Shaping a helical minibinder against a citrate lyase acyl carrier protein

The target is the acyl carrier protein of citrate lyase from Lactiplantibacillus plantarum. The site considered here takes in a helix in its C-terminal half, the tail that follows, and neighboring strand and loop residues.

Target sequence: MEIKTTAVAGTLESSDIQIMLMAGDNGIQIDLESDVIKQFGAQIKHVITTTLQQLNIDNVKVRAVDKGALDCVIKARTITAAQRALETTTPAWEVL

The binder is a 67-residue minibinder with two helices joined by a loop.

Starting sequence: GDDEEATKRERRRRFYQAMESVKKEFKALFEALEGANSPETKKFADRFARFLEKEKREFEREMEAQQ

Folding the sequences together gives this model.
Amino acid sequence: MEIKTTAVAGTLESSDIQIMLMAGDNGIQIDLESDVIKQFGAQIKHVITTTLQQLNIDNVKVRAVDKGALDCVIKARTITAAQRALETTTPAWEVL
Amino acid sequence: GDDEEATKRERRRRFYQAMESVKKEFKALFEALEGANSPETKKFADRFARFLEKEKREFEREMEAQQ
């Protein structure tokens, strides 16, 4: 599936992550900003990538600003941003 | 010790604060969807709520296992 619009989910508050999805044509490309990038950057990117793949989104640019989010928060925000970007009323049952 | 208990309390506080924020944003997504009152949209909202409750239970299980 291809996203239809740029969409954002999440906040810049402590323990949260803000995720923006934008049109892309070269796989899932993630630009991550995080104070813990060296320790947890790969894990954060992995959760985002895995979630998008489960939604069958193959091409997308991601801008993520992490403020210490747990994996479940990252997944929840990624799902929300993806649903907005797809502009679909079809539930994403396979990721839940 | 006391330092371990303070760390656990802070971890719980951060987790539940984040979960409430996620629930609020998901509610906003649900209300913005075309056909928000349709059975399919309501099922999705219910499914997402159950996912968050599952994550809450797993988080509490991990917190108890550290005792």

All structures and binding effects here are computed, and none has been tested experimentally. Each variant is built on the best design so far, the baseline, and compared with it.

We begin with F to L at position 44, in the binder's second helix. The starting design has no reliable docking arrangement, so the phenylalanine has no contacts we can assign. The variant is predicted to bind the target worse. It is also unreliably placed, leaving no structural explanation, and the baseline stays.

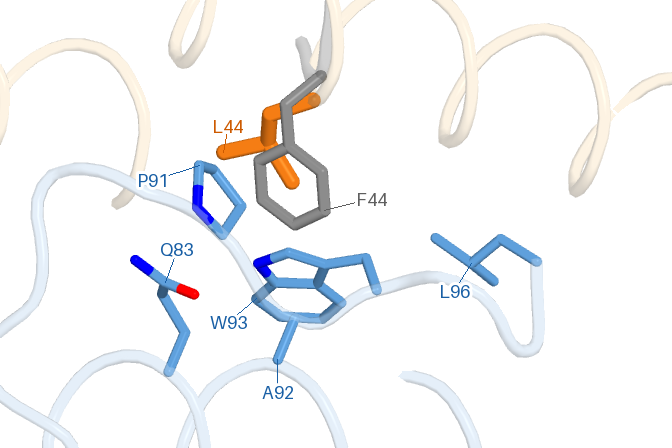
F to L at position 44 near target Q83, P91, W93 and L96, with the old side chain gray, the new one orange and target residues blue. Throughout, dashed lines are the polar contacts of just the one model drawn; the text follows the consensus of the predictions, so the two can differ.

The same phenylalanine is next given a charge, F to R at position 44. This variant is expected to fall short of the baseline. Its placement remains uncertain, so we cannot say what the arginine meets.

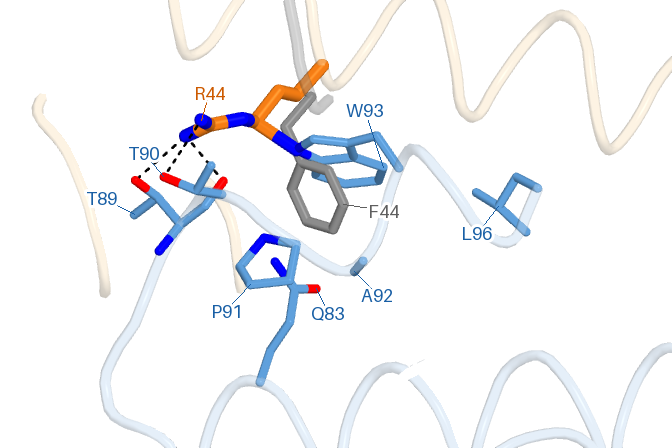
F to R at position 44, with target Q83, T89, P91, W93 and L96.

In the first helix, E to Y at position 25 replaces an acid, likewise without assignable contacts, with an aromatic ring. The modelled interface is likely worse than the baseline's. Again no dependable binding mode emerges.

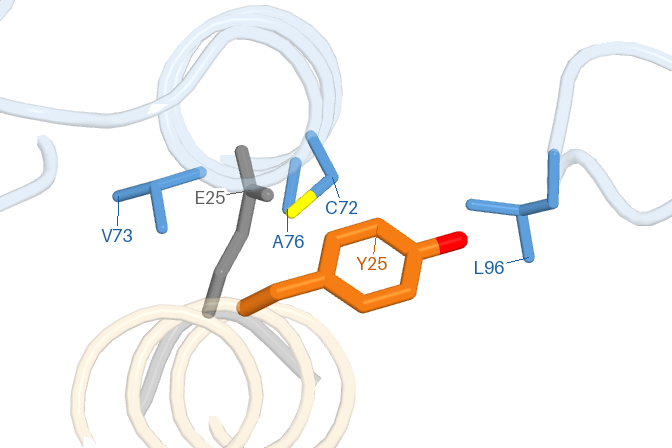
E to Y at position 25, the old binder overlaid on the new pose, with target C72, V73, A76 and L96.

E to R at position 25 reverses that glutamate's charge. Set against the baseline, this is a weaker predicted binder. The docking is still unresolved, and E25 stays.

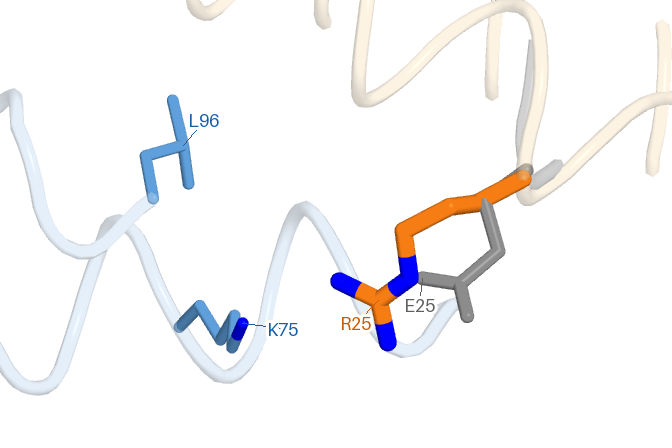
E to R at position 25, the old binder overlaid on the new pose, with target K75 and L96.

K to E at position 43 reverses a charge in the second helix, where the lysine has no established partner. The variant is predicted to bind far better and becomes the baseline. The binder now docks convincingly, with E43 against target W93. That contact hardly explains so large a gain, but removing a positive charge may ease the approach to a site bearing K75, R77 and R84.

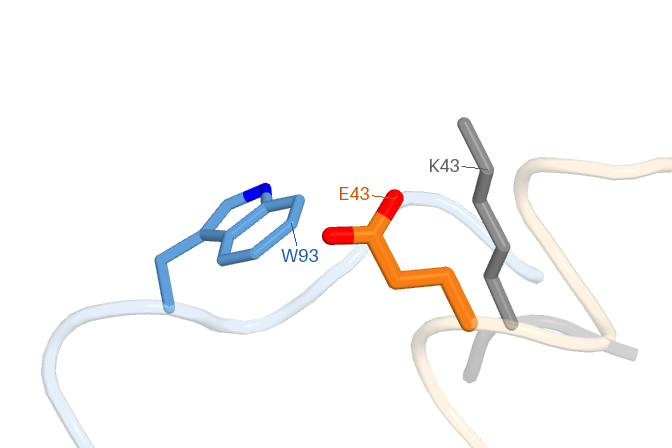
K to E at position 43, with target W93.

Next come S to L at position 21 and L to M at position 33. The serine, in the first helix, hydrogen-bonds to target R77, while the loop leucine grazes T88 and T89. The variant is expected to fall far short of the baseline, and both swaps are dropped. The docking becomes uncertain again. Leucine's side chain cannot make serine's hydrogen bond, a plausible cause, although the methionine may contribute.

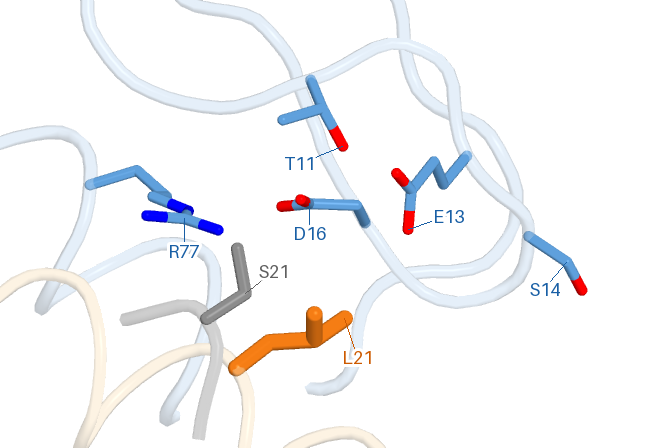
S to L at position 21, with target T11, S14, D16 and R77.

F to K at position 15 comes with L to A at position 29, both in the first helix. F15 rests on target L70, and L29 on T80, Q83 and R84. The modelled interface is likely better, and both swaps carry forward. K15 keeps L70, adds S15 and hydrogen-bonds to the G68 backbone, while A29 retains only R84. Binder M19 now reaches L70 and C72, and V22 reaches V73. The helix may seat more closely, though neither swap can be credited alone.

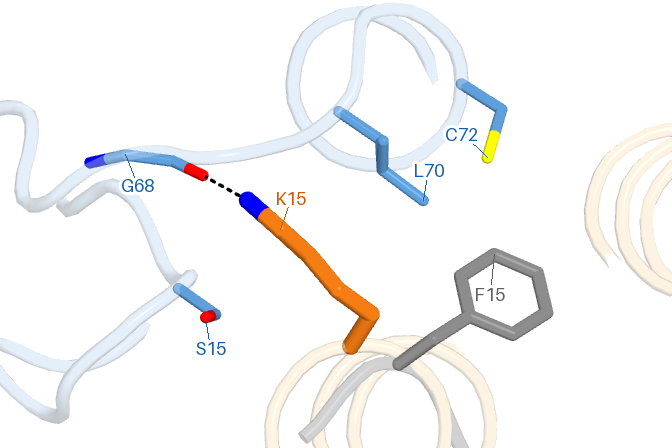
F to K at position 15, with target S15, G68, L70 and C72.

F to M at position 51 changes a second-helix ring lying against target C72, K75 and L96. This is a far weaker predicted binder than the baseline, so F51 stays. Methionine holds only L96, suggesting that a broad ring is needed to span the target's helix and tail.

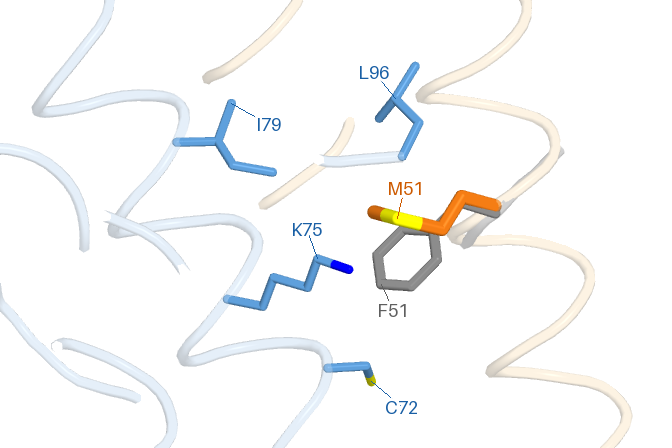
F to M at position 51, with target C72, K75, I79 and L96.

V to A at position 22 trims a first-helix side chain touching target V73, A76 and R77. The variant is predicted to bind better and becomes the baseline. Alanine keeps only R77, but binder A18 gains D16 and V73, and F26 gains I79. The branched valine probably held the helix slightly off the target, so removing bulk lets its neighbors settle.

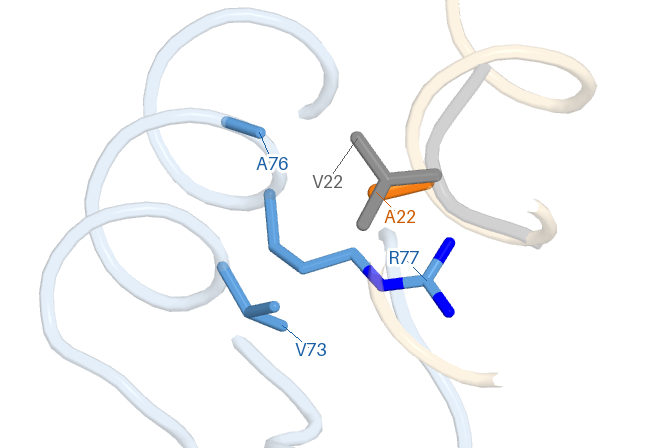
V to A at position 22, with target V73, A76 and R77.

K to G at position 15 is paired with F to Q at position 59. The lysine bonds to the target's G68 backbone and touches L70, which F59 also covers from the second helix. The variant is expected to fall short of the baseline and is set aside. G15 only brushes S15 and L70, Q59 has no stable partner, and M19 loses L70, although F26 gains T80. Uncovering the hydrophobic L70 may be the cost, and glycine may also weaken the helix.

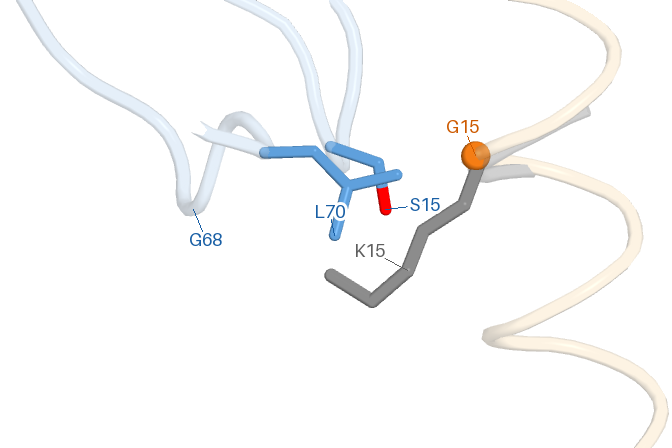
K to G at position 15, with target S15, G68 and L70.

K to A at position 15 changes that lysine again, now with E to Q at position 40, a second-helix residue against target P91 and W93. The modelled interface is likely about equal, so the baseline stands. Both new residues make only glancing contact, while binder T41 picks up P91. The lysine's hydrogen bond seems dispensable here, which points toward glycine or the loss of F59 in the previous variant.

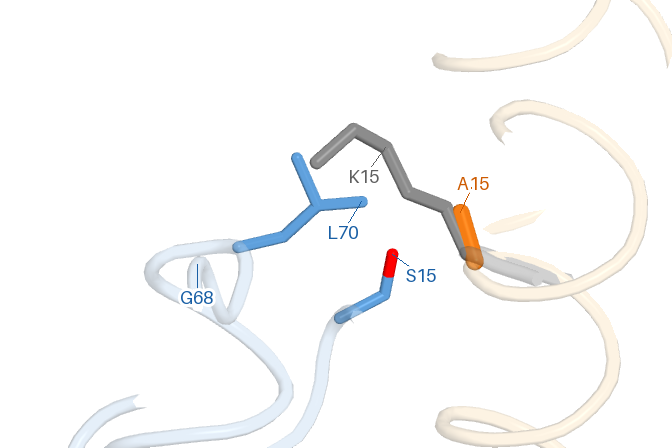
K to A at position 15, with target S15, G68 and L70.

L to E at position 52 puts an acid where the second helix meets target C72 and A76. This is a weaker predicted binder, and L52 stays. The glutamate finds no lasting contact, and the interface shifts. Binder E62 reaches L70 and the D71 backbone, but R14 and M19 lose their contacts, and K54 approaches the like-charged target K75. This nonpolar patch probably cannot compensate for burying a charge.

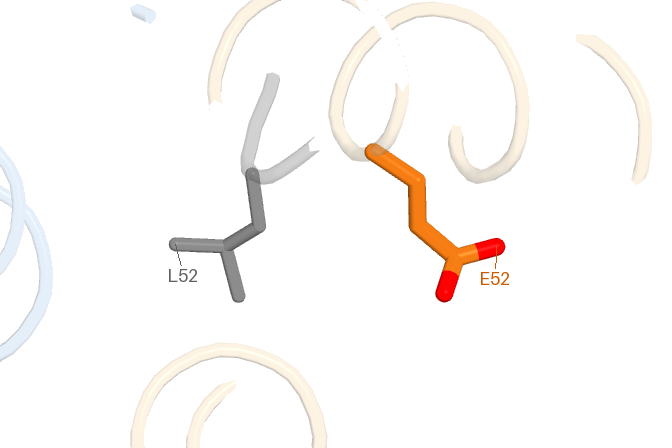
L to E at position 52, with the old binder overlaid on the new pose and no target residue near enough to draw.

E to A at position 43 comes with F to M at position 48. The glutamate touches target W93, and the second-helix ring touches A76, I79 and L96. The variant is predicted to bind about as well, leaving the baseline unchanged. Both replacements keep those partners, while F26 gains T80 and M19 loses L70. Methionine apparently covers this hydrophobic patch adequately, as it did not at position 51.

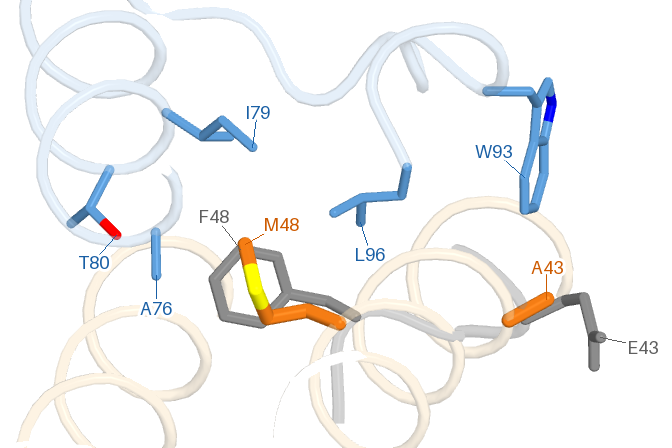
E to A at position 43 and F to M at position 48, with target A76, I79, T80, W93 and L96.

R to E at position 14 reverses a first-helix charge resting on target S14. The variant is expected to equal the baseline and is not adopted. Glutamate hydrogen-bonds to S14, and binder T41 gains P91. This polar edge seems to accept either charge.

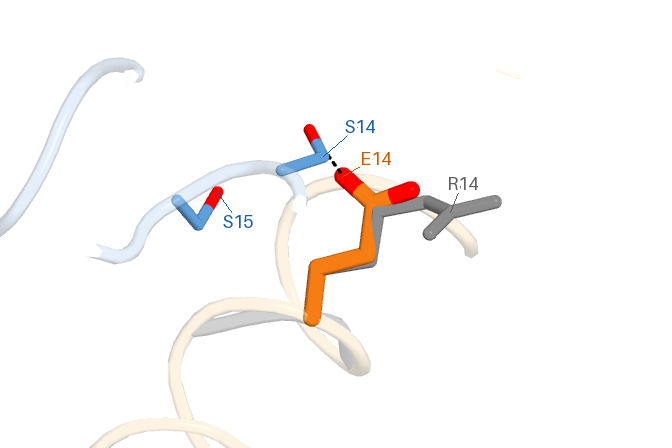
R to E at position 14, with target S14 and S15.

E to V at position 43 puts a branched, nonpolar residue in place of the acid beside target W93. The modelled interface is likely equivalent, and E43 stays. Valine also touches W93. With both alanine and valine tolerated, the earlier gain probably came from losing lysine rather than acquiring a negative charge.

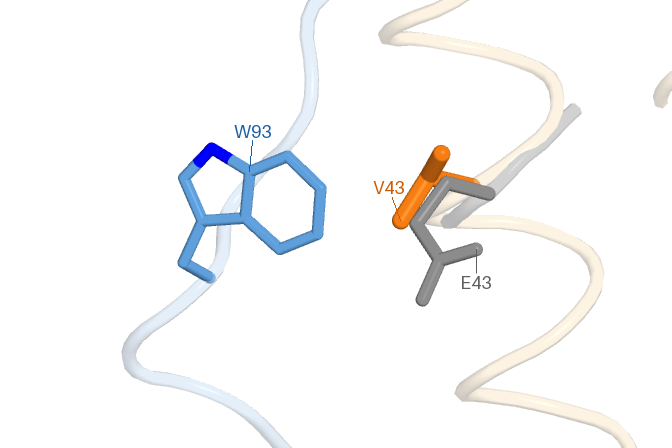
E to V at position 43, with target W93.

F to Y at position 44 adds a hydroxyl to a ring now nestled among target P91, A92, W93, V95 and L96. This is a stronger predicted binder and becomes the baseline. Tyrosine keeps all those partners except V95 and shows no new hydrogen bond, so the contacts do not explain the gain. An aromatic ring may suit this spot, consistent with the earlier leucine and arginine results, though those lacked reliable docking.

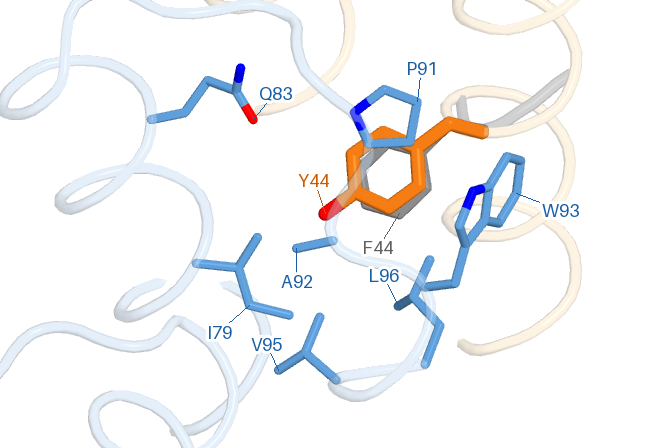
F to Y at position 44, with target P91, A92, W93, V95 and L96.

M to L at position 19 changes a first-helix residue lying on target L70 and C72. The variant is predicted to bind worse, so M19 stays. Leucine merely skims C72 and V73, probably lacking methionine's reach and flexibility.

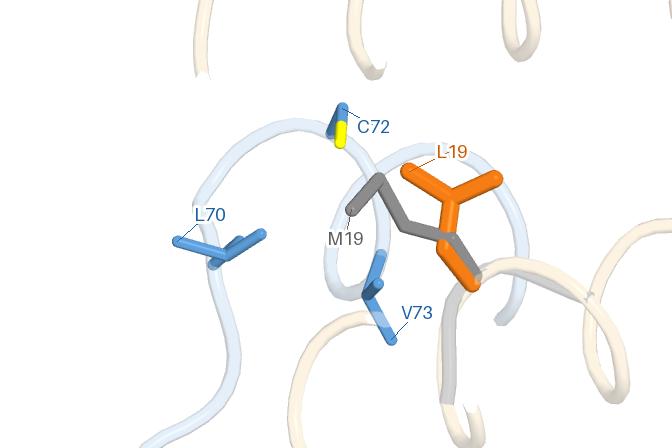
M to L at position 19, with target L70, C72 and V73.

The best design overall carries K15, A22, A29, E43 and Y44. It is predicted to bind far better than the start, with a confidently modelled interface.

Final sequence: GDDEEATKRERRRRKYQAMESAKKEFKAAFEALEGANSPETKEYADRFARFLEKEKREFEREMEAQQ

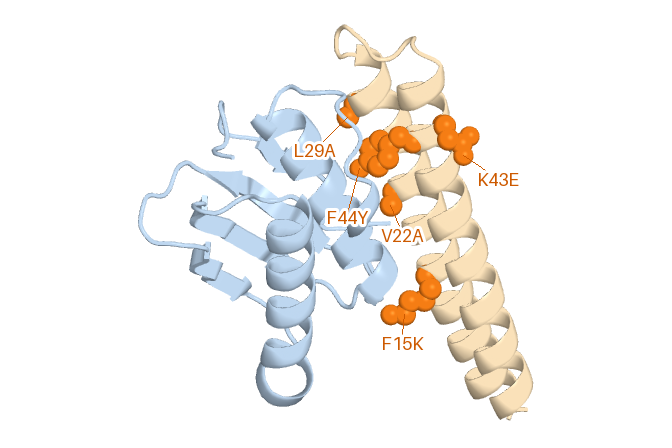
The final complex, target pale blue and binder pale orange, with side chains changed from the start shown as orange spheres.

The predictions favor a binder that covers the target's nonpolar surface from L70 along the helix to the tail. That means a far-reaching methionine at binder position 19, phenylalanine at 51, leucine at 52 and probably phenylalanine at 59. Position 48 accepts phenylalanine or methionine, and tyrosine is preferred at 44, against target P91, W93 and L96. A small residue is favored at 22, and alanine fits at 29, although it was never tried alone.

The polar anchors in the final model are binder S21, hydrogen-bonded to target R77, and E25, which forms salt bridges with R77 and R84 and bonds to the G10 backbone. Positions 14, 15, 40 and 43 allow some variety. The predictions argue against lysine at 43, an acid at 52, losing the ring at 51, shortening the side chain at 19 and, less certainly, replacing S21 or E25.